# Side-chain chemistry at a DUF551 binding site

A surface that mixes oily and charged groups poses a double problem. A binder has to cover the nonpolar side chains while offering partners to any polar groups it strips of water. This site on a DUF551 domain-containing protein was such a surface, with methionines and phenylalanines lying among lysines, an arginine and several acids.

Target sequence: MENRWIPVSEKMPEERDSMFAKFKGTSKWKEAMFEKISKDVLVTILFKQSLFVQSAHTVDGKWKNDLLKLGGKVVAWMPLPEPYKEK

Starting minibinder, 92 residues: SEEEAYERLKELFHINEFGESPLARKVAERFGRPARLEYINGSYRIVFEDEEEPDLELRREAREFLRNLFKSFGGPDDVIEEVLDDLFPELN

Structure prediction before any mutation:
């Protein structure tokens, strides 16, 4: 049931603890660290009125992808499919 | 910078849908042994896939290799040591 597009307004991908999560709330926490990160997913990015499919992930609830630096916006996502398997 | 170091660590610790990671690949290439980065109970650890029980000397060598790699990114020593402790819990 995870092979259809999920609008970001409905749900964001699940995140897991990063390698830095244990430092949260301690004196070792640094501004550039992050606590949570998601698996890679497929995303639909709206950029200059066009739709593009790429992979991306989230860090602390925020999407990371190069088109976002240029003004793109993730509008939907879905889990990556399993790879093609030869029989 | 620390920001660049943490971004490089994020990229190395990535685990794709097949369980593969750049970190484990670097370890496997360096030591000629299959390796995997495992995420269990909220932490990351290195597993050598051909072991039935931990080879502590191998892990000491891998830890030193990764320490040098992470220091080359410019990361703070105290953070690096704690990340390495998680990666090789058998050495603690």
């Amino acid at each position: 049931m995870e092979n259809r597009w999920i609008p970001v307004s409905e749900k964001m991908p699940e995140e897991r603890d990063s390698m830095f999560a244990k430092f949260k709330g301690t004196s070792k926490w640094k501004e550039a660290m992050f606590e949570k990160i998601s698996k890679d997913v497929l995303v639909t990015i709206l950029f200059k009125q066009s739709l593009f499919v790429q992979s991306a992930h989230t860090v602390d609830g925020k999407w990371k992808n190069d088109l976002l630096k240029l003004g793109g916006k993730v509008v939907a996502w879905m889990p990556l499919p399993e790879p093609y398997k030869e029989k | 910078s620390e920001e660049e170091a943490y971004e490089r660590l994020k990229e190395l610790f990535h685990i794709n849908e097949f369980g593969e990671s750049p970190l484990a690949r670097k370890v496997a290439e360096r030591f000629g042994r299959p390796a995997r980065l495992e995420y269990i109970n909220g932490s990351y650890r290195i597993v050598f896939e051909d072991e039935e029980e931990p080879d502590l000397e191998l892990r000491r060598e891998a830890r030193e290799f990764l320490r040098n790699l992470f220091k080359s990114f410019g990361g703070p020593d105290d953070v690096i040591e704690e990340v390495l402790d998680d990666l090789f819990p058998e050495l603690n």

Every structure and every verdict on binding here was computed, not measured.

Each variant was compared with the parent sequence, the best design up to that point, and its edits were carried forward only if it became the new parent. Target residues are marked as such, and all others belong to the binder.

## Variant 1

Helix 1 received tryptophan in place of Leu9 and glutamate in place of Lys10. Leu9 had packed on target Phe20, while Lys10 lay against target Phe34 and Ile37 and hydrogen-bonded to target His57.

Computationally, this binder bound far better than the starting design, and it became the parent sequence. Trp9 still met target Phe20, and Glu10 kept the hydrogen bond while packing on target Phe34 and Val59. A broader ring and an acid near a lysine-rich surface may both have helped, but their effects were not separated.

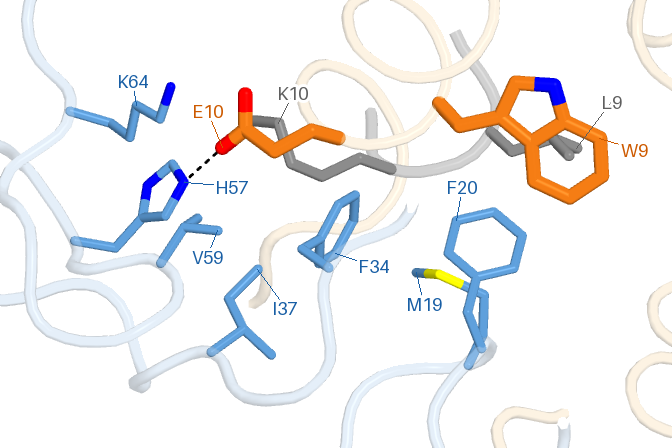
Tryptophan in place of Leu9 and glutamate in place of Lys10 near target Phe20, Phe34 and His57, with old side chains gray, new ones orange and target residues blue. Throughout, dashed lines are the polar contacts of just the one model drawn; only those that persist from model to model count as bonds in the text.

## Variant 2

The edits were tryptophan in place of Phe18, tyrosine in place of Glu20 and leucine in place of Val83. Loop residues Phe18 and Glu20 had respectively covered target Pro81 to Pro83 and grazed target Pro83. Val83, in helix 4, had touched target Met19.

Following these edits, the complex was predicted to be about equally stable. Trp18 added a hydrogen bond to the backbone of target Pro81 and Leu83 reached target Phe20, but Tyr20 found no lasting partner and Val79 lost target Phe23. Gains and losses may have cancelled.

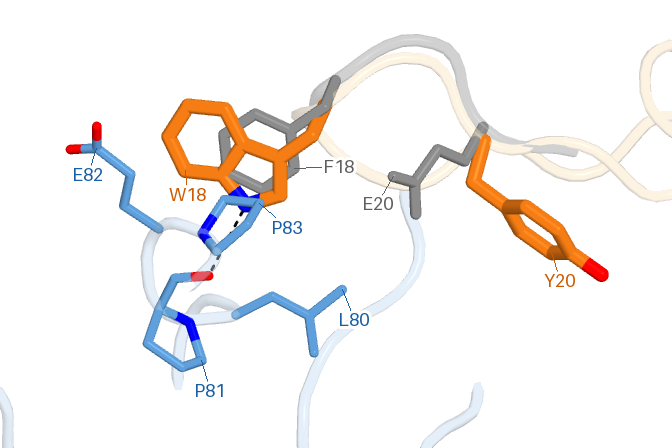
Tryptophan in place of Phe18 and tyrosine in place of Glu20, with target Leu80 to Pro83.

## Variant 3

Helix 1 took aspartate in place of both Glu2 and Glu3, and arginine in place of Phe13. The glutamates had lain by target Ala32, with Glu2 also on target Lys30, and Phe13 had packed on target Met19.

In the prediction, the changes seemed to hurt greatly, leaving no reliable pose. Putting a charge against methionine was a plausible cause, though the shortened acids could have contributed.

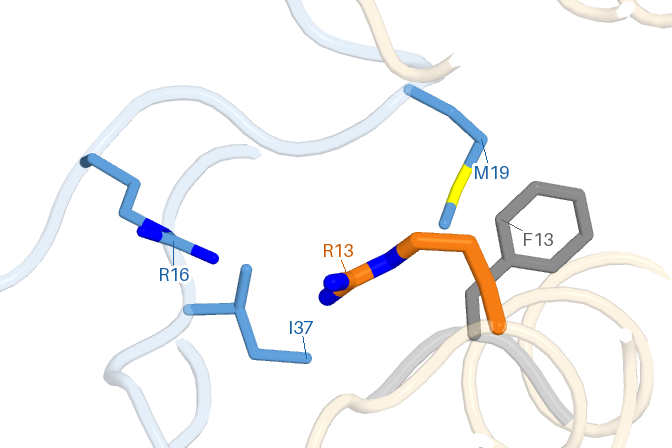
Arginine in place of Phe13, overlaid on the parent's pose, near target Arg16, Met19 and Ile37.

## Variant 4

This variant had tyrosine in place of both Glu10 and Phe13, and phenylalanine in place of Tyr39. Glu10 had hydrogen-bonded to target His57, Phe13 had met target Met19, and Tyr39, in strand 1, had hydrogen-bonded to the backbone of target Asp17.

Predicted affinity fell steeply, and the binder could not be placed with confidence. Losing an acid, adding a hydroxyl at a nonpolar contact or removing a hydrogen-bonding hydroxyl could each have been responsible.

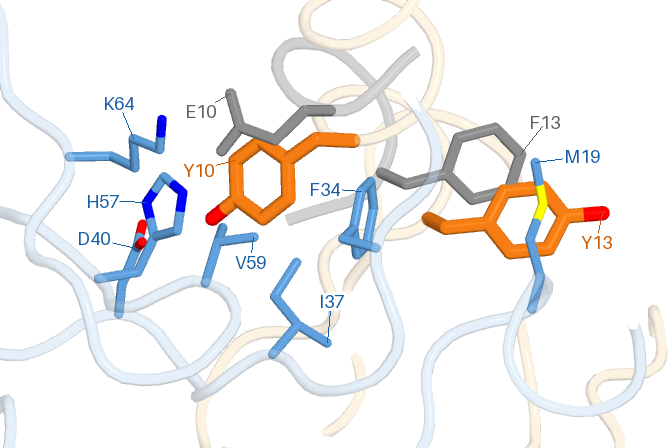
Tyrosine in place of Glu10 and Phe13, near target Met19, Phe34 and His57.

## Variant 5

Tyrosine in place of Phe13 came with tryptophan in place of His14 and histidine in place of Tyr39. Phe13 had rested on target Met19, His14 had hydrogen-bonded to target Asp40, and Tyr39 had packed on target Arg16.

Computationally, this binder bound far worse than the parent, again without a dependable pose. Variants 3 to 5 all made position 13 more polar, suggesting that target Met19 preferred a purely nonpolar neighbor, although that edit never came alone.

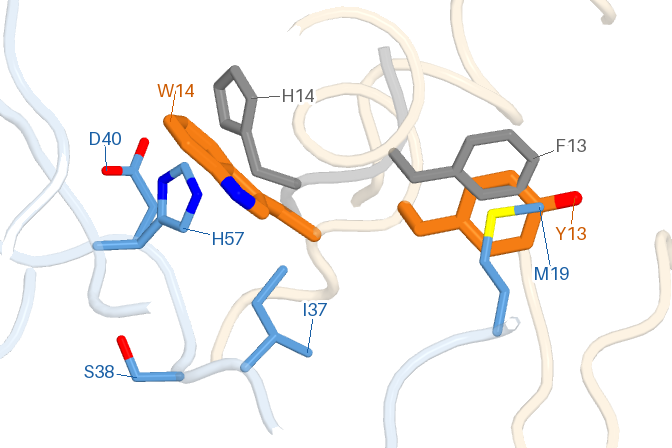
Tryptophan in place of His14 and tyrosine in place of Phe13, near target Met19, Asp40 and His57.

## Variant 6

The edits were glutamine in place of Glu17, tryptophan in place of Phe18 and leucine in place of Val83. Glu17 had grazed target Lys39, Phe18 had covered target Pro81 to Pro83, and Val83 had touched target Met19.

Following these edits, the modelled complex was more stable, and this variant became the parent sequence. Leu83 spanned target Met19 and Phe23, plausibly filling more of that oily patch, while Gln17 and Trp18 only brushed the target. Since variant 2 shared the tryptophan and leucine, gaining Gln17 or keeping Glu20 apparently mattered, for reasons the contacts left unclear.

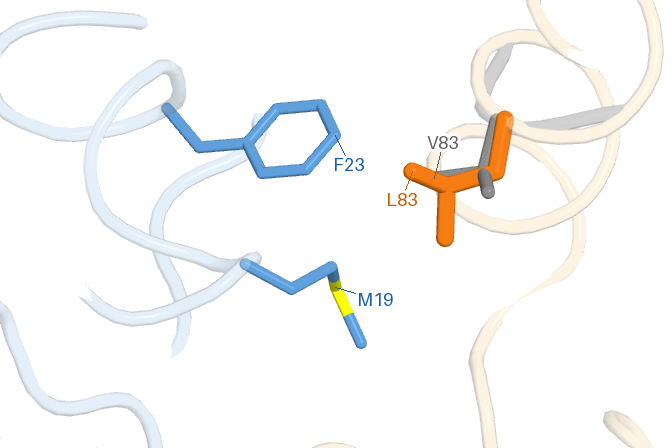
Leucine in place of Val83 by target Met19 and Phe23, with the old binder overlaid on the new pose.

## Variant 7

This variant carried tyrosine in place of Phe65, in helix 3, and leucine in place of Gly75, in a loop. Neither old residue had held a steady contact with the target.

The changes seemed to hurt predicted binding. Leu75 reached target Phe20, and the binder shifted so that Tyr6 traded target Phe20 and Met33 for target Phe34 and Val59. Tyr65 stayed off the interface, so any harm from it was presumably indirect.

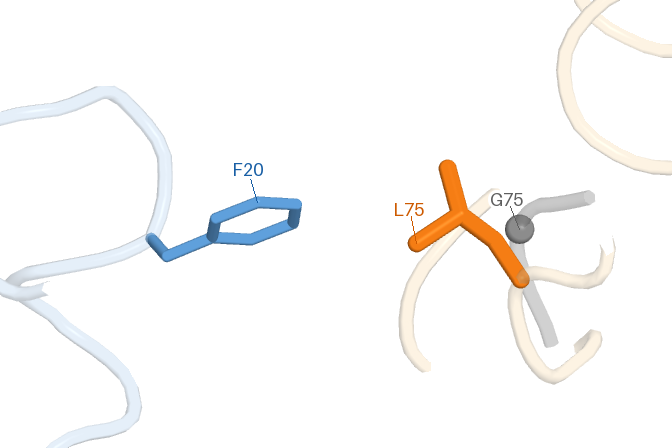
Leucine in place of Gly75, beside target Phe20.

## Variant 8

The edits were valine in place of Ile15, aspartate in place of Glu20 and aspartate in place of Glu82. Of the old residues, only Glu82 in helix 4 had engaged the target steadily, packing on target Phe23 and forming salt bridges with target Lys22 and Lys28.

Expected affinity declined sharply. The pose shifted, Val15 grazed the target, and Asp82 kept the bridge to target Lys28 but lost the other. Aspartate, one methylene shorter, probably could not reach both lysines.

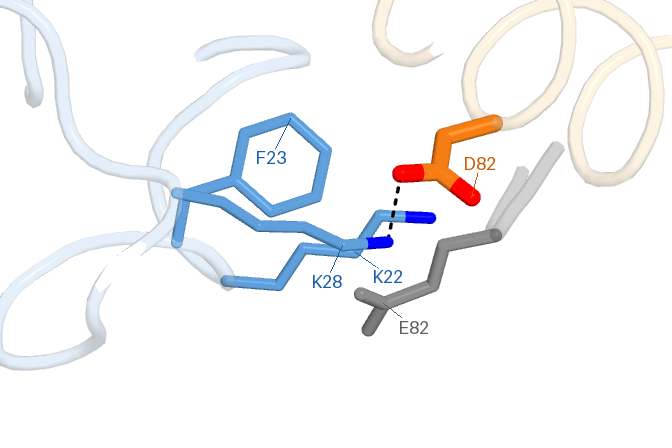
Aspartate in place of Glu82, with target Lys22, Phe23 and Lys28.

## Variant 9

Valine in place of Ile15 and aspartate in place of Glu82 were joined by isoleucine in place of Lys26, in helix 2. Again, only Glu82 had held the target, through its two salt bridges and its packing.

Computationally, this binder compared very unfavorably with the parent. Asp82 retained only target Lys28, and the other two new residues made no lasting contact. Insufficient reach was again a likely explanation.

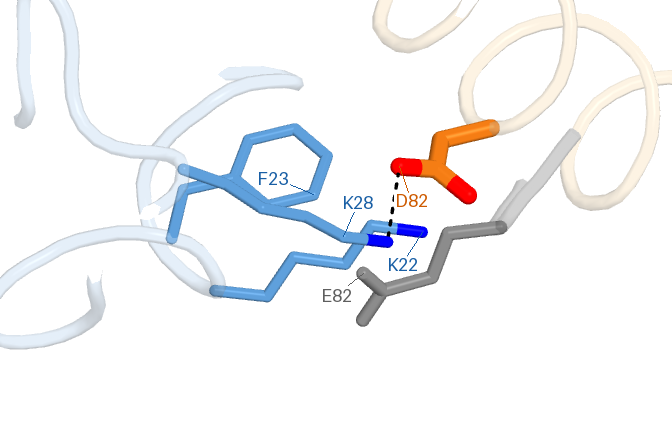
Aspartate in place of Glu82, near target Lys22, Phe23 and Lys28.

## Variant 10

This variant combined valine in place of Ile15 with tyrosine in place of Phe65. Neither position had touched the target consistently.

Following these edits, the complex was predicted to be far less stable. Val15 brushed target Arg16 and Lys39, and the binder shifted, separating Glu7 from target Phe34 and His57. These contacts did not explain the loss. Tyr65, shared with variant 7, may have disturbed the binder's own packing.

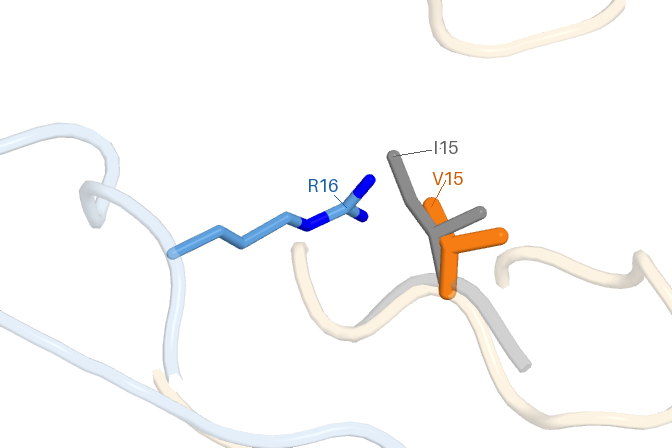
Valine in place of Ile15 by target Arg16, with the old binder overlaid on the new pose.

## Variant 11

The edits were glutamine in place of Tyr6, alanine in place of Phe13 and tyrosine in place of Asp78. Tyr6 had covered target Phe20, Ala32 and Met33, and Phe13 had met target Met19. Asp78, in helix 4, had formed a salt bridge with target Lys30.

The changes seemed to hurt predicted binding badly. In a shifted pose, Gln6 kept only target Ala32, Ala13 touched target Met19 and Phe34, and Tyr78 replaced the bridge with a hydrogen bond. Removing two rings from helix 1 probably left less nonpolar surface buried.

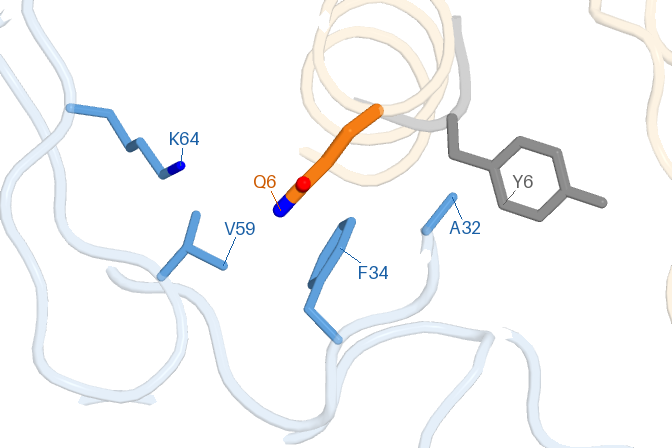
Glutamine in place of Tyr6 near target Ala32, Phe34 and Val59, with the old binder overlaid on the new pose.

## Variant 12

This variant had isoleucine in place of Glu3, tryptophan in place of Glu7 and glutamine in place of Asp86. Glu3 had touched target Ala32, Glu7 had met target Phe34 and hydrogen-bonded to target His57, and Asp86 had paired with target Lys22.

Predicted affinity dropped a long way. Trp7 packed broadly on target Phe34, Ile37, His57 and Val59, but its hydrogen bond was gone, and neutral Gln86 could form no salt bridge. The extra packing apparently did not repay the removal of three acids near a basic surface.

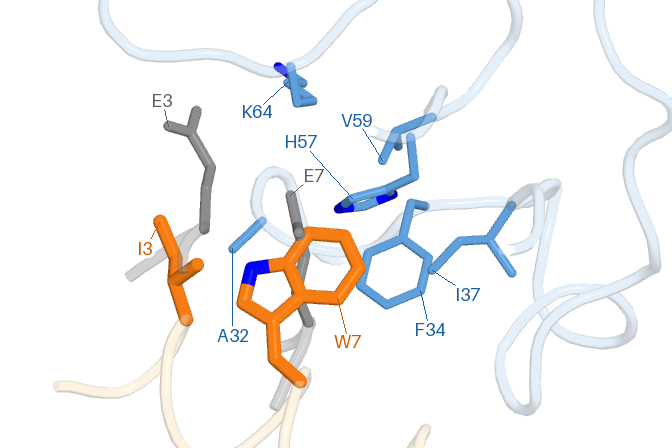
Tryptophan in place of Glu7 and isoleucine in place of Glu3, near target Ala32, Phe34 and His57.

## Variant 13

Helix 1 received arginine in place of Glu4, leucine in place of Tyr6 and alanine in place of Glu10. Glu4 had paired with target Lys69, and Tyr6 had covered target Phe20, Ala32 and Met33. In this parent, Glu10 had formed a salt bridge with target Arg16 and packed on target Ser18 to Phe20 and Phe34.

Computationally, this binder bound far more weakly than the parent. The pose shifted, and although Leu6 preserved the old packing, Arg4 had no steady partner and Ala10 kept only target Phe34. The lost salt bridges were a likely cost.

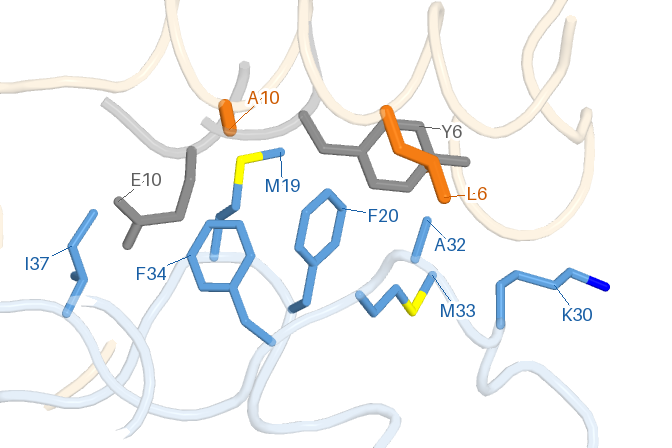
Alanine in place of Glu10 and leucine in place of Tyr6, near target Phe20, Met33 and Phe34.

## Variant 14

The edits were glutamine in place of Glu3, histidine in place of Glu4 and glycine in place of Glu10. These acids had respectively touched target Ala32 and paired with target Lys69 and Arg16.

Following these edits, the modelled complex was much less stable. Gln3 kept its contact, His4 lost its partner, and Gly10 scarcely reached target Met19 and Phe34. As in variant 13, lost charge pairs probably mattered, and glycine may also have loosened the helix.

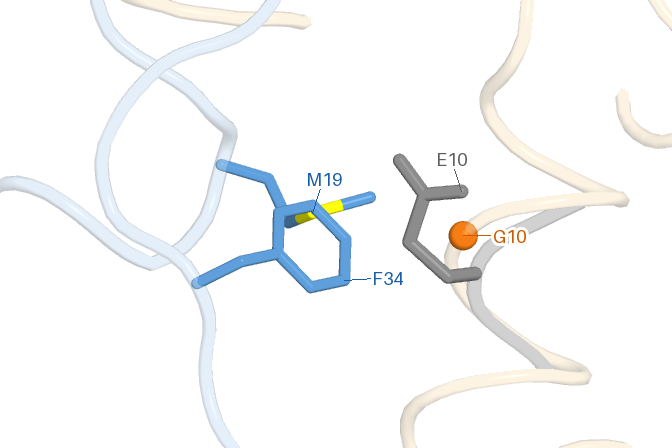
Glycine in place of Glu10 near target Met19 and Phe34, with the old binder overlaid on the new pose.

## Variant 15

This variant carried isoleucine in place of Lys26 and aspartate in place of Glu82. Lys26 had stayed off the interface, whereas Glu82 had bridged target Lys22 and Lys28.

In the prediction, the changes seemed to hurt severely. Ile26 remained out of contact, and Asp82 merely grazed target Lys28. Variants 8, 9 and 15 shared only the aspartate, strengthening the inference that position 82 needed length as well as charge.

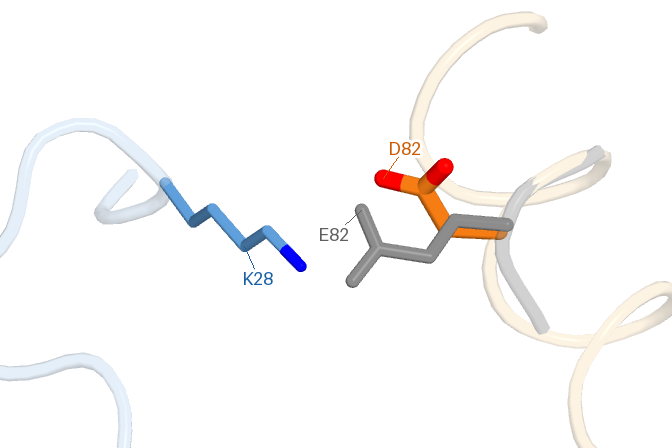
Aspartate in place of Glu82 by target Lys28, with the old binder overlaid on the new pose.

## Variant 16

The edits were aspartate in place of Glu3, valine in place of Tyr44 and tryptophan in place of Val79. Glu3 had touched target Ala32, Tyr44 in strand 2 had packed on target Met19, and Val79 in helix 4 had nestled against target Phe23, Lys28 and Met33.

Expected affinity declined heavily, and no trustworthy pose emerged. Tryptophan may have overfilled a snug space, or valine may have uncovered target Met19.

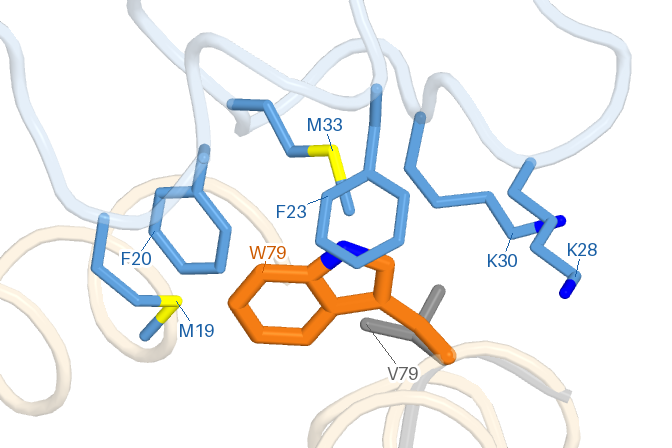
Tryptophan in place of Val79, overlaid on the parent's pose, near target Phe23, Lys28 and Met33.

## Variant 17

This variant had valine in place of Ile15, isoleucine in place of Ala24 in helix 2, and leucine in place of Gly75. None of the old residues had maintained a contact with the target.

Computationally, this binder compared favorably with the parent, and it became the new parent sequence. The backbone of Val15 hydrogen-bonded to target Arg16, and Leu75 packed on target Phe20. The binder shifted, bringing Tyr6 onto target Phe34 and Val59 and pairing Glu7 with target Lys69.

Val15 and Leu75 had each appeared in poorer variants, so their value seemed to depend on context. Ile24 had no steady target contact but might have helped from within the binder.

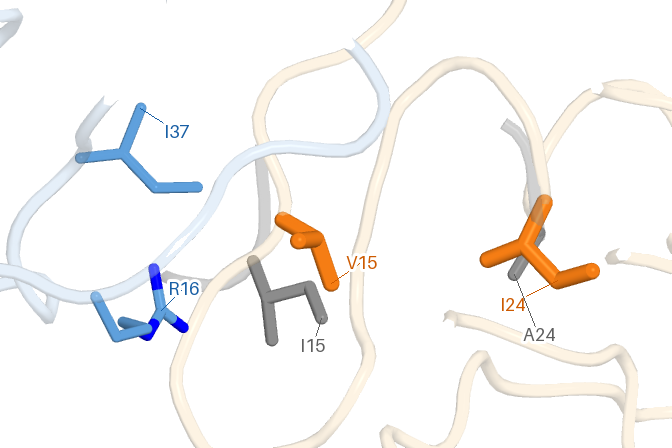
Valine in place of Ile15 and isoleucine in place of Ala24 near target Arg16 and Ile37, with the old binder overlaid on the new pose.

## Variant 18

The edits were lysine in place of Trp18, tyrosine in place of Leu37 and leucine in place of Asp86. Trp18 had by now settled on target Leu80, Glu82 and Pro83, hydrogen-bonding to that glutamate. Leu37, in strand 1, had touched target Met19, and Asp86 had paired with target Lys22.

Following these edits, the complex was predicted to be far less stable. Tyr37 still met target Met19, but Lys18 made no lasting contact and Leu86 only brushed the methionine. Losing both an aromatic contact and a salt bridge probably accounted for this.

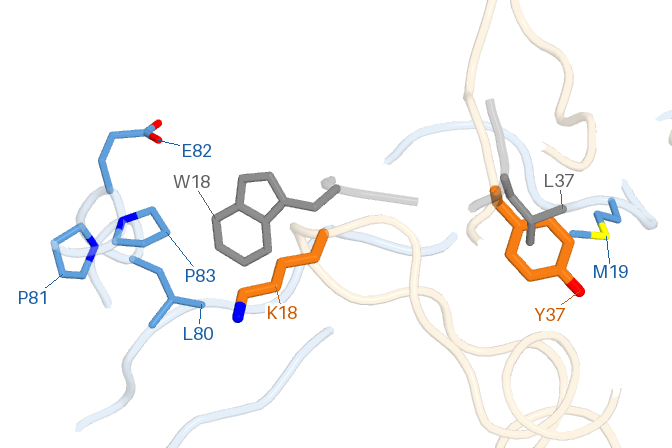
Lysine in place of Trp18 and tyrosine in place of Leu37, with target Met19 and Leu80 to Pro83.

## Variant 19

This variant carried leucine in place of Gln17, glutamate in place of Leu23 and arginine in place of Glu82. Gln17 had hydrogen-bonded to the backbone of target Asp40, Leu23 in helix 2 had packed on target Met19, and Glu82 had bridged target Lys22 and Lys28.

The changes seemed to hurt predicted binding greatly, and the pose could not be determined. Arginine between two lysines would be repelled, although a charge against methionine or the lost hydrogen bond could also have been responsible.

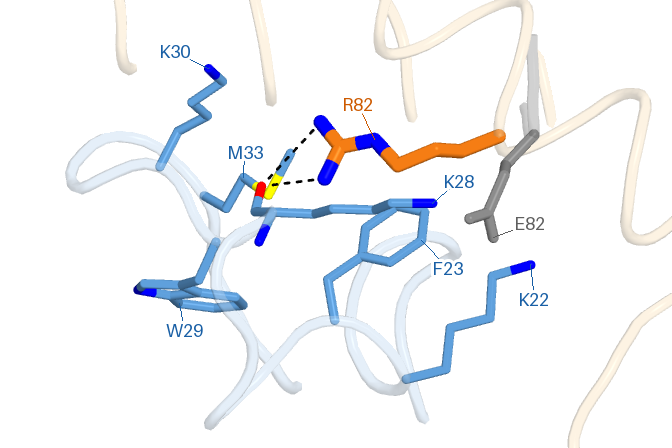
Arginine in place of Glu82, near target Lys22, Phe23 and Lys28.

## What the target asked of a binder

The best design was variant 17, predicted to bind far better than the start and modelled with a confident interface. It carried Trp9 and Glu10 from variant 1, Gln17, Trp18 and Leu83 from variant 6, and its own Val15, Ile24 and Leu75.

Final sequence: SEEEAYERWEELFHVNQWGESPLIRKVAERFGRPARLEYINGSYRIVFEDEEEPDLELRREAREFLRNLFKSFGLPDDVIEELLDDLFPELN

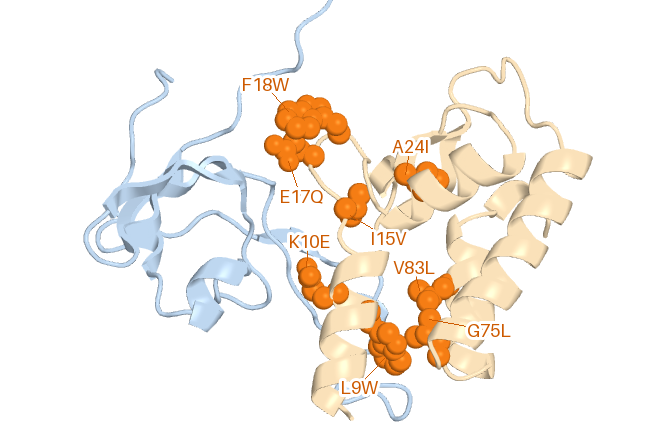
The final complex, with the target pale blue, the binder pale orange and side chains that differ from the start as orange spheres.

The predictions favored nonpolar cover for target Met19, Phe20, Phe23, Met33 and Phe34. Rings at binder positions 6, 9, 13 and 44 supplied it, together with leucines at 23, 37, 75 and 83 and a compact valine at 79. An aromatic residue at 18 suited the stretch around target Pro83.

Around this center, they favored acids facing lysines: Glu7 and Glu10 by target Lys64 and Lys69, Asp86 by target Lys22, and a full-length Glu82 reaching target Lys22 and Lys28. The loop from His14 to Gln17 added hydrogen bonds to target Arg16 and Asp40.

Because edits always came in groups, the cautions remain inferences. The predictions disfavored a polar or small residue at 13, tyrosine at 65, great bulk at 79, a shortened or reversed charge at 82, and removal of the acids that paired with the target's basic residues.